# Substitutions in a nanobody designed against a cupin protein

The target was a mannose-6-phosphate isomerase-like protein (cupin superfamily) from Actinomycetota.

Target sequence: MNQNVVSDSADVYPAKFVSKPWGREMIFAEIDDLYVGKVLYVNAGESLSLQLHNEKTETICVVAGRGRLEFGSDPDALEGAAFGPGDVVHLPAGVLHRLSAEENLVVAEVSTAFSGWRDDVVRVDDRYGRSGTTAP

Starting nanobody, numbered sequentially rather than by an antibody scheme: QVQLQESGGGLVQAGGSLRLSCAASGTILSLFLNGWYRQAPGKEREFVATIAPRGITNYADSVKGRFTISRDNAKNTVYLQMNSLKPEDTAVYYCAVWESSEGVKRYWGQGTQVTVSS

Predicted starting complex, target first:
């Protein structure tokens, strides 16, 4: 696959968009062994799966819109909080979480870029009935 | 068809230890989230512990430091090591797997009785 493009000179390149059942994500940074940067565009009324990560740690911040974040250790007894512009949450590895949009929601995400980060999702509940367990 | 079979339950005095086993067939446990729940008479089934495919674990506050969930991938078996048992731990213990190959579905075992005497 792609070589690590960290260099002494600046480059301009287009962001990568990935379609999701709840909207789309824009990946603007993939720096091996350092960080991943994304923007999530979640359509009103949609939600991400209830999930955890084995190793990934991430921080997310609402840029625009309004939603709700559920989180915890017990899949059947999650805590919940309203999640709106300027709110930030840090999600350690192993913490169950589900993000839901009440209005069209735009969130920024940064996370760790360890080996295998692209496949590090364990879905516990998924309203869309996606075939298989792999994320697109 | 996914089938989960618990074993290792029994009667033990307070302060004692037990190890529960859950052998799975019809699924590969290491691909999915596995867990243990328990249900005391007249109460709702409650979360005890989970273990993820790559080994990260979570525990209910009431069992942290006393219980350990683990998995032997070669035997397709998940375990619950229970130490420093208390009468409050008396329950039927169930293992679970969130099988997600075609959507997400949680399967349960038949349960094994753990009784902790004071």
């Amino acid at each position: 696959m792609n070589q690590n493009v960290v260099s002494d000179s600046a480059d301009v390149y287009p962001a990568k968009f990935v379609s999701k059942p709840w909207g789309r994500e824009m990946i603007f940074a993939e720096i091996d062994d350092l960080y991943v940067g994304k923007v999530l565009y979640v359509n009103a009324g949609e939600s991400l799966s209830l999930q955890l990560h084995n190793e990934k740690t991430e921080t997310i911040c609402v840029v625009a819109g309004r939603g709700r974040l559920e989180f915890g250790s017990d899949p059947d007894a999650l805590e919940g909080a309203a999640f709106g512009p300027g709110d930030v949450v840090h999600l350690p590895a192993g913490v169950l979480h589900r993000l839901s949009a009440e209005e069209n929601l735009v969130v920024a995400e940064v996370s760790t870029a360890f080996s295998g980060w692209r496949d590090d999702v364990v879905r516990v509940d998924d309203r869309y009935g996606r075939s298989g367990t792999t994320a697109p | 068809q996914v089938q989960l079979q618990e074993s290792g339950g029994g009667l033990v005095q307070a302060g004692g230890s037990l190890r529960l086993s859950c052998a799975a067939s019809g699924t590969i446990l290491s691909l999915f989230l596995n867990g243990w729940y328990r249900q005391a008479p007249g109460k709702e089934r409650e979360f005890v512990a989970t273990i993820a495919p790559r080994g990260i674990t979570n525990y209910a506050d009431s069992v942290k430091g006393r219980f350990t969930i683990s998995r032997d991938n070669a035997k397709n078996t998940v375990y619950l090591q229970m130490n420093s048992l208390k009468p409050e731990d008396t329950a039927v213990y169930y293992c679970a797997v969130w099988e997600s190959s075609e959507g997400v579905k949680r399967y349960w075992g038949q349960g094994t009785q753990v009784t902790v005497s004071s």

None of these nanobodies was made or assayed, so all structures and binding effects are predictions.

## 1. R106S

The binder's R106, in CDR3, formed a salt bridge with target D76. The R106S variant was predicted to lose much of its affinity. It could not be placed reliably on the target, plausibly because a short, neutral serine cannot replace arginine's pairing with a carboxylate. The starting design remained the parent sequence.

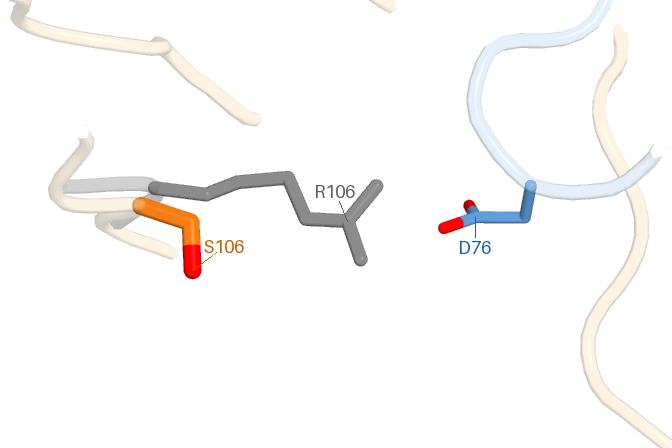
R106S beside target D76, laid onto the parent's pose, with the old side chain gray, the new one orange and the target blue. Dashes in these pictures mark polar contacts in a single prediction; the discussion ignores those that don't recur across predictions.

## 2. Y59D

The binder's Y59, in CDR2, had no lasting contact with the target. With Y59D, modelled target engagement was comparable to that of the parent sequence. Aspartate found no partner either, which probably explains why such a different side chain mattered so little. It was not carried forward.

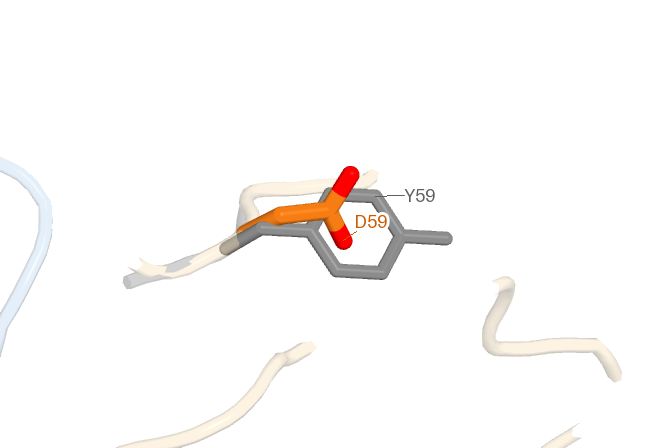
Y59D, with no target residue near enough to draw.

## 3. R54Q

The binder's R54, in CDR2, lay against target N54, made a backbone hydrogen bond to it and formed a salt bridge with target E55. Swapped into the parent sequence, R54Q severely impaired predicted binding, and no convincing complex emerged. Losing the charge pair may have mattered in this particular parent, although one substitution cannot establish a general need for arginine.

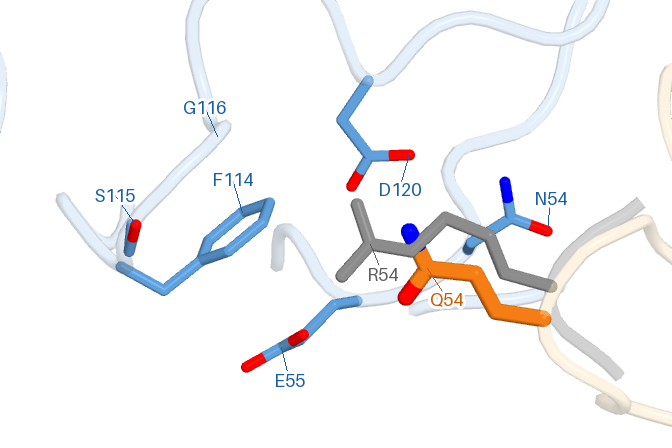
R54Q with target N54, E55, F114, S115, G116 and D120.

## 4. T50W

The binder's T50, in CDR2, made no consistent contact with the target. T50W was predicted to make the nanobody a tighter binder, and this variant became the parent sequence.

The tryptophan packed against target L52 and P75 and hydrogen-bonded to the backbone of target S73. Its indole probably reached a nonpolar patch that threonine was too small to cover, while also supplying a hydrogen bond donor.

The whole pose shifted too. Binder F32, Y37 and S100 settled against target G132, D74 and D125, respectively. In exchange, binder Y37 lost its hydrogen bond to target D76, binder R54 its backbone bond to target N54, and binder I56 its contact with target A93.

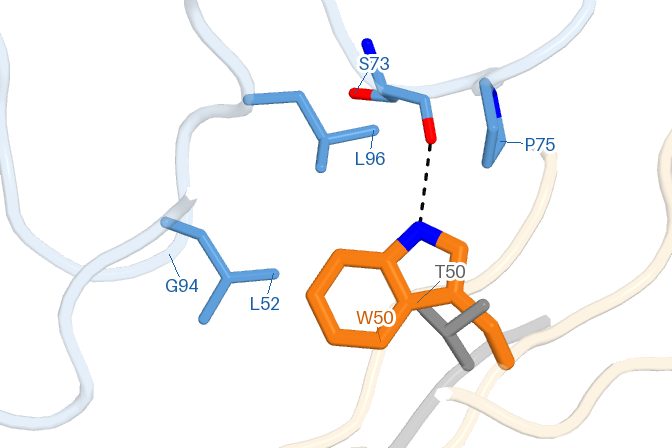
T50W with target L52, S73, P75, G94 and L96.

## 5. L31N/L33M/P53M/R54S

In the binder's CDR1, L31 grazed target G132 and L33 rested on target V124. In CDR2, P53 contacted target V122, while R54 lay against target N54 and now paired with target D120. The L31N/L33M/P53M/R54S variant showed a large drop in predicted affinity and had no dependable pose. Removing proline's backbone constraint while disturbing nearby contacts may have contributed, but no single substitution could be blamed.

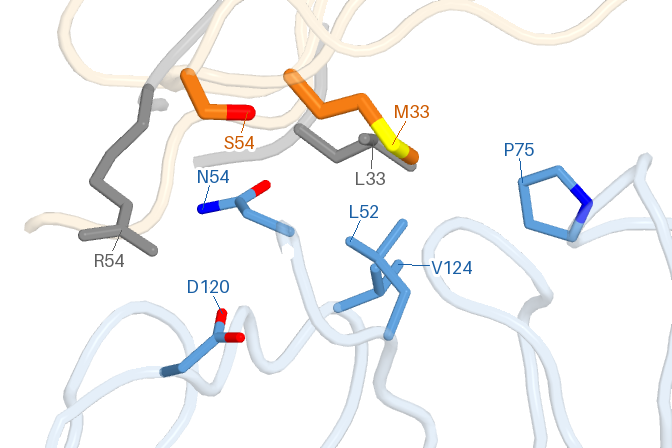
L33M and R54S with target L52, N54, P75, D120 and V124.

## 6. R54G/N58Q/E99D/S100D

In CDR2, binder R54 contacted target N54 and D120, and binder N58 brushed target S73 and G94. In CDR3, E99 had no stable partner, while S100 lay against target D125 and hydrogen-bonded to target S131 and the D126 backbone. R54G/N58Q/E99D/S100D improved computed target engagement, and all four substitutions entered the parent sequence.

Binder G54 only skimmed target N54, with the salt bridge gone, so arginine was dispensable in this combination. Binder Q58 packed against target S73, and binder D99 remained uninvolved. Binder D100 kept serine's hydrogen bonds, despite sitting near the like charge of target D125.

Elsewhere, binder A52 gained contact with target V122, and binder I56 gained contact with target A93 and a backbone hydrogen bond to target N54. Binder R106 stopped packing against target D76 but kept its salt bridge. Glycine may have let CDR2 settle closer, though the gain belonged to the group.

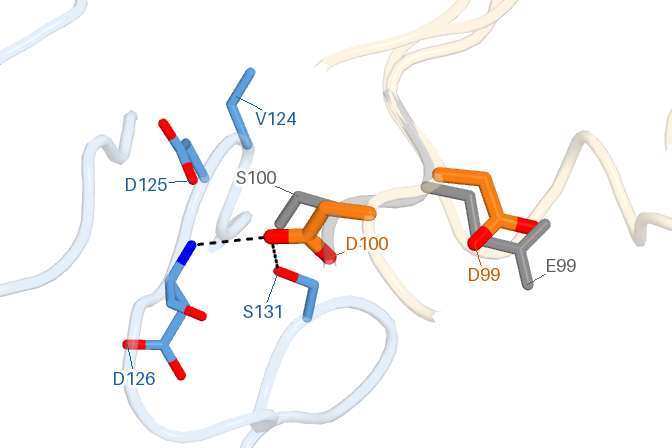
S100D and E99D with target V124, D125, D126 and S131.

## 7. I28T

The binder's I28, in CDR1, had no persistent target contact. Placed in the parent sequence, I28T left predicted binding about the same and was not kept. Threonine also stayed clear of the target, suggesting that this position contributed little to the interface.

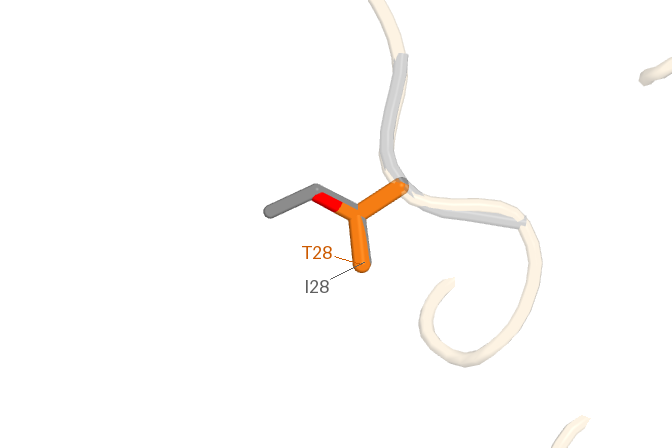
I28T, with no target residue within drawing range.

## 8. D100A

The binder's D100, in CDR3, hydrogen-bonded to target S131 and the D126 backbone, close to the negative charge of target D125. D100A gave a looser binder in the prediction. Alanine made only glancing contact with target S131, while binder K105 gained packing and a salt bridge with target D125. The hydrogen bonds apparently outweighed both the relief of repulsion and the new charge pair.

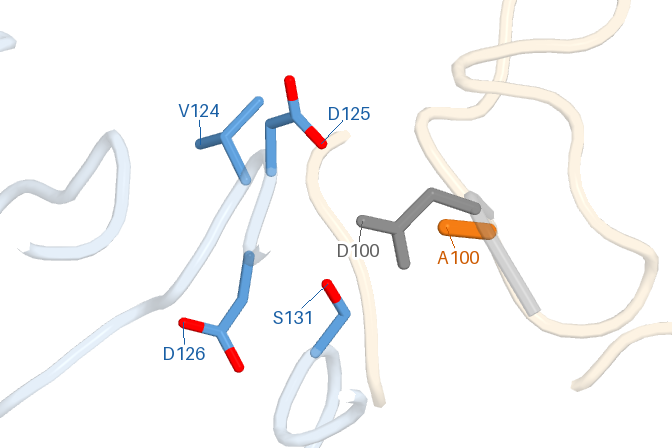
D100A with target V124, D125, D126 and S131.

## 9. A52G

The binder's A52, in CDR2, sat against target V122. The A52G variant was expected to lose a great deal of affinity. Glycine held no contact with the target, binder I56 lost its backbone hydrogen bond to target N54, and binder Y37 shifted its packing from target D74 to D76, where it also hydrogen-bonded. Alanine's methyl group probably both filled a small space and restrained the loop's backbone.

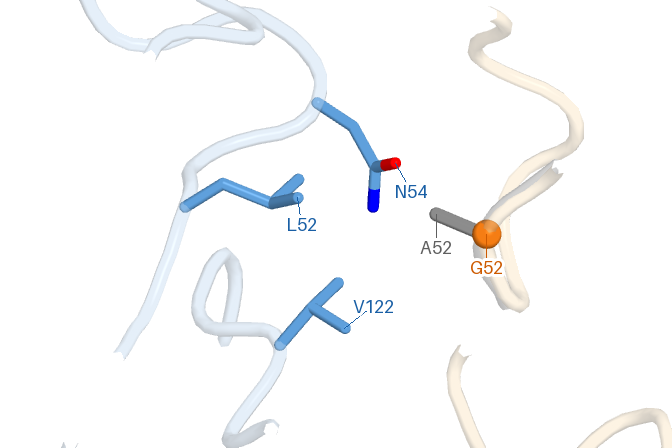
A52G with target L52, N54 and V122.

## 10. F32G/G54A/I56L/R106A

Binder F32 (CDR1) covered target S131 and G132, and binder R106 (CDR3) paired with target D76. In CDR2, G54 skimmed target N54, while I56 made a backbone hydrogen bond to it and packed across target N54, A93 and G94. F32G/G54A/I56L/R106A sharply reduced modelled engagement, leaving no well-defined complex. Removing an aromatic ring and a salt bridge together was a plausible cause, though the CDR2 substitutions could also have contributed.

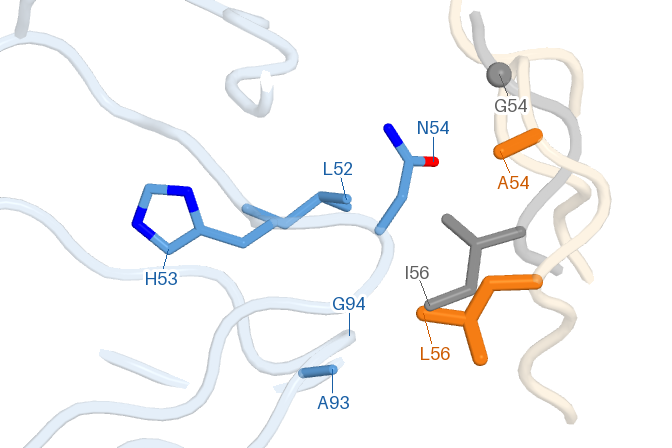
I56L and G54A with target L52, H53, N54, A93 and G94.

## 11. L33M

The binder's L33, in CDR1, rested on target V124. Introduced alone into the parent sequence, L33M impaired predicted binding. Methionine kept that contact and reached target P75, as did binder F47, while binder Y37 moved its hydrogen bond and packing from target D74 to D76. The added contacts did not explain the loss, but branched leucine may have fitted better than a longer, more flexible chain.

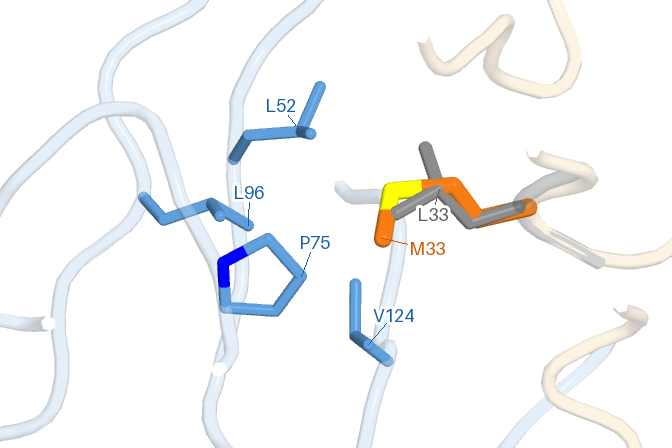
L33M with target L52, P75, L96 and V124.

## 12. L31H/A52P/P53K/G54E

Binder L31 (CDR1) grazed target G132. In CDR2, A52 and P53 both contacted target V122, P53 made a backbone hydrogen bond to target N54, and G54 lightly touched that same asparagine. L31H/A52P/P53K/G54E was predicted to make a far looser binder, with no credible binding orientation. Moving the proline and adding charged side chains may have distorted a closely fitted loop, but the effects could not be separated.

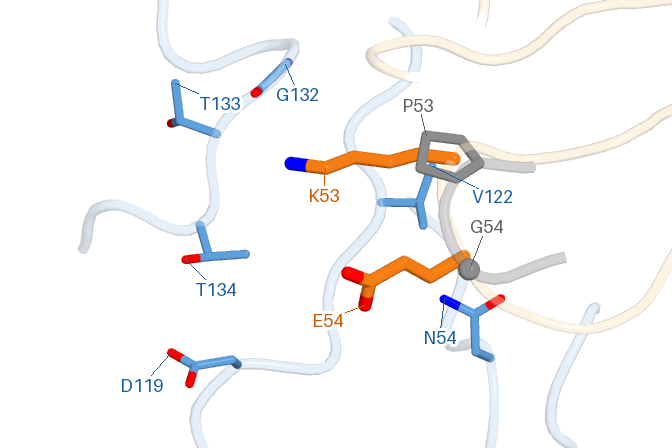
G54E and P53K laid onto the parent's pose, with target N54, D119, V122, G132, T133 and T134.

## 13. L31Y/A52V/I56V/R106L

Binder L31 (CDR1) bordered target G132, and binder R106 (CDR3) paired with target D76. In CDR2, A52 met target V122 and I56 spanned target N54, A93 and G94. The L31Y/A52V/I56V/R106L variant lost much of its computed affinity and could not be positioned with confidence. This fitted the earlier losses on replacing binder R106, although crowding at binder position 52 or thinner packing at 56 was also possible.

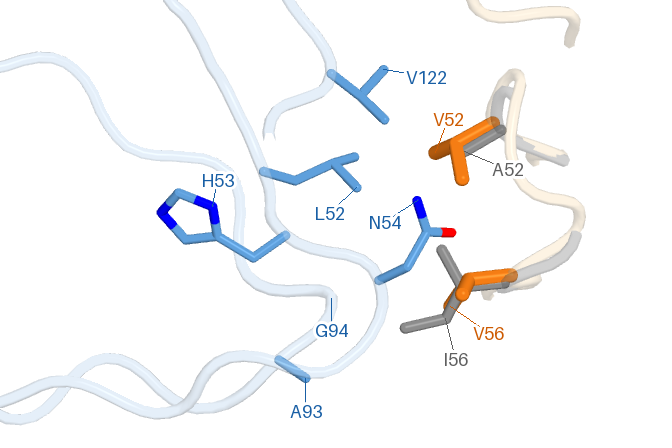
I56V and A52V laid onto the parent's pose, with target L52, H53, N54, A93, G94 and V122.

## 14. W50V

The binder's W50, in CDR2, lay against target L52, P75 and G94 and hydrogen-bonded to the target's S73 backbone. W50V reduced predicted engagement relative to the parent sequence.

Valine retained only the contact with target P75. Binder F47 and Q58 gained interactions with target S73, and binder A52 slid from target V122 to L52. These adjustments apparently could not replace the indole's broad surface and hydrogen bond, consistent with T50W.

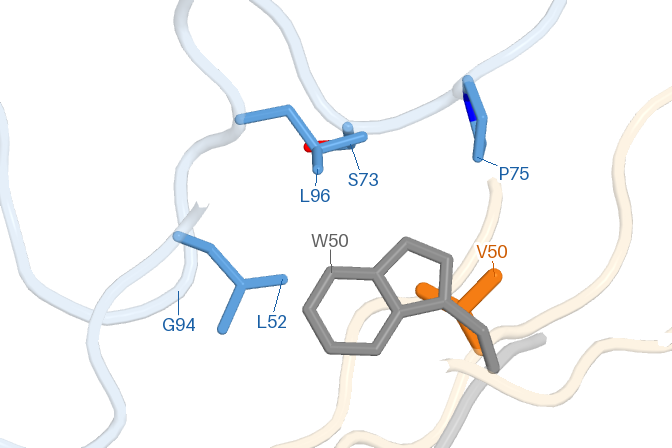
W50V with target L52, S73, P75, G94 and L96.

## 15. L31M/L33W/G54F/G55N

In the binder's CDR1, L31 grazed target G132 and L33 contacted target V124. In CDR2, G54 and G55 both brushed target N54. Swapped into the parent sequence, L31M/L33W/G54F/G55N greatly weakened predicted binding, and no reliable pose was found. The larger side chains may have crowded the interface, or the turn may have needed backbone angles that glycine adopts most easily.

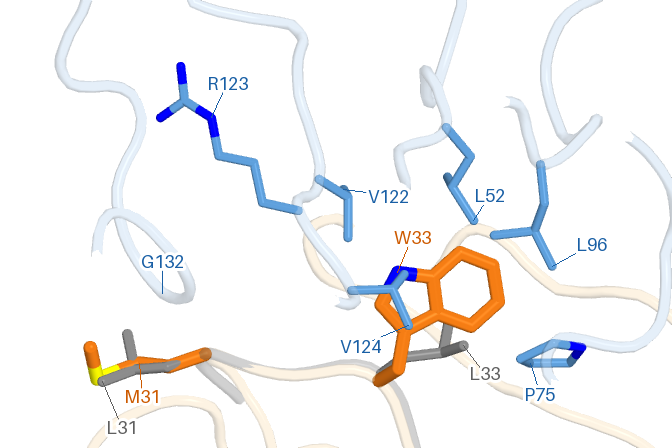
L33W and L31M laid onto the parent's pose, with target L52, P75, L96, V122, R123, V124 and G132.

## 16. G55Y/I56D/D100H/K105R

In the binder's CDR2, G55 skimmed target N54 and I56 covered target N54, A93 and G94. In CDR3, D100 hydrogen-bonded to target D126 and S131, and K105 formed a salt bridge with target D76. G55Y/I56D/D100H/K105R was expected to bind far more loosely, and its placement was uncertain. Putting a carboxylate where isoleucine had packed may have been costly, but that substitution was never examined alone.

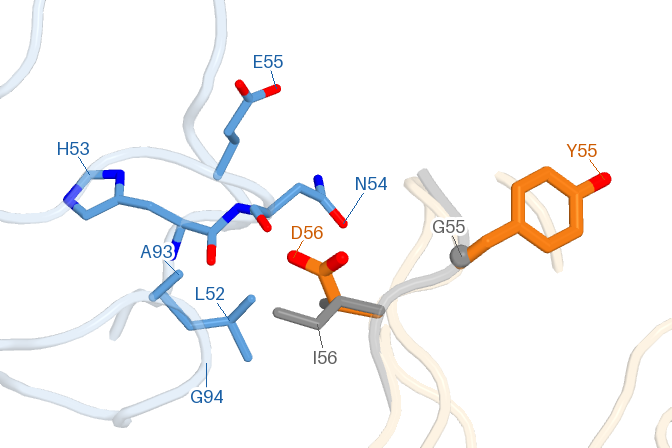
I56D and G55Y laid onto the parent's pose, with target L52, H53, N54, E55, A93 and G94.

## The final design

The best design was variant 6, carrying T50W/R54G/N58Q/E99D/S100D. Its predicted binding was far better than that of the starting nanobody, with moderate confidence in the modelled interface.

Final sequence: QVQLQESGGGLVQAGGSLRLSCAASGTILSLFLNGWYRQAPGKEREFVAWIAPGGITQYADSVKGRFTISRDNAKNTVYLQMNSLKPEDTAVYYCAVWDDSEGVKRYWGQGTQVTVSS

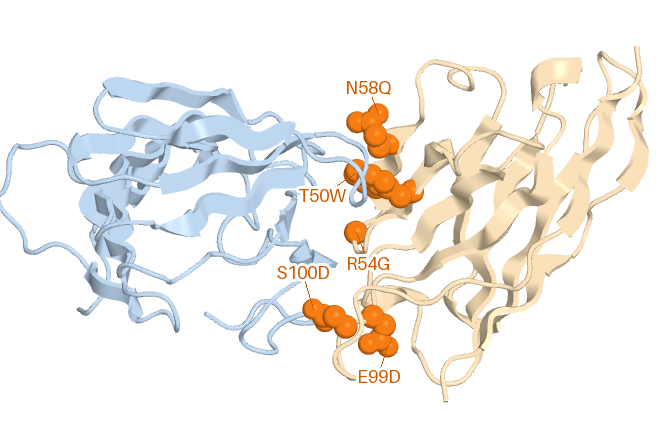
The final complex, with the target pale blue, the binder pale orange and side chains that differ from the start as orange spheres.

## What the predictions favored

The clearest preferences concerned nonpolar fit. The predictions favored tryptophan at binder position 50, against target L52 and P75, over threonine or valine. They also favored alanine over glycine at binder position 52, against target V122, and leucine over methionine at binder position 33, against target V124.

Among polar contacts, they favored arginine at binder position 106 opposite target D76, and a hydrogen-bonding side chain at binder position 100 for target D126 and S131. Binder F32, Y37, F47, P53, I56, Q58, W98 and K105 completed the modelled interface, though none was varied alone. Glycine at binder position 54 worked as part of a group, and the substitutions at binder positions 28 and 59 made little difference.

The predictions argued against trimming binder W50, A52, D100 or R106, and against combinations that put bulky or charged side chains into the binder's compact CDR2 stretch from A52 to I56.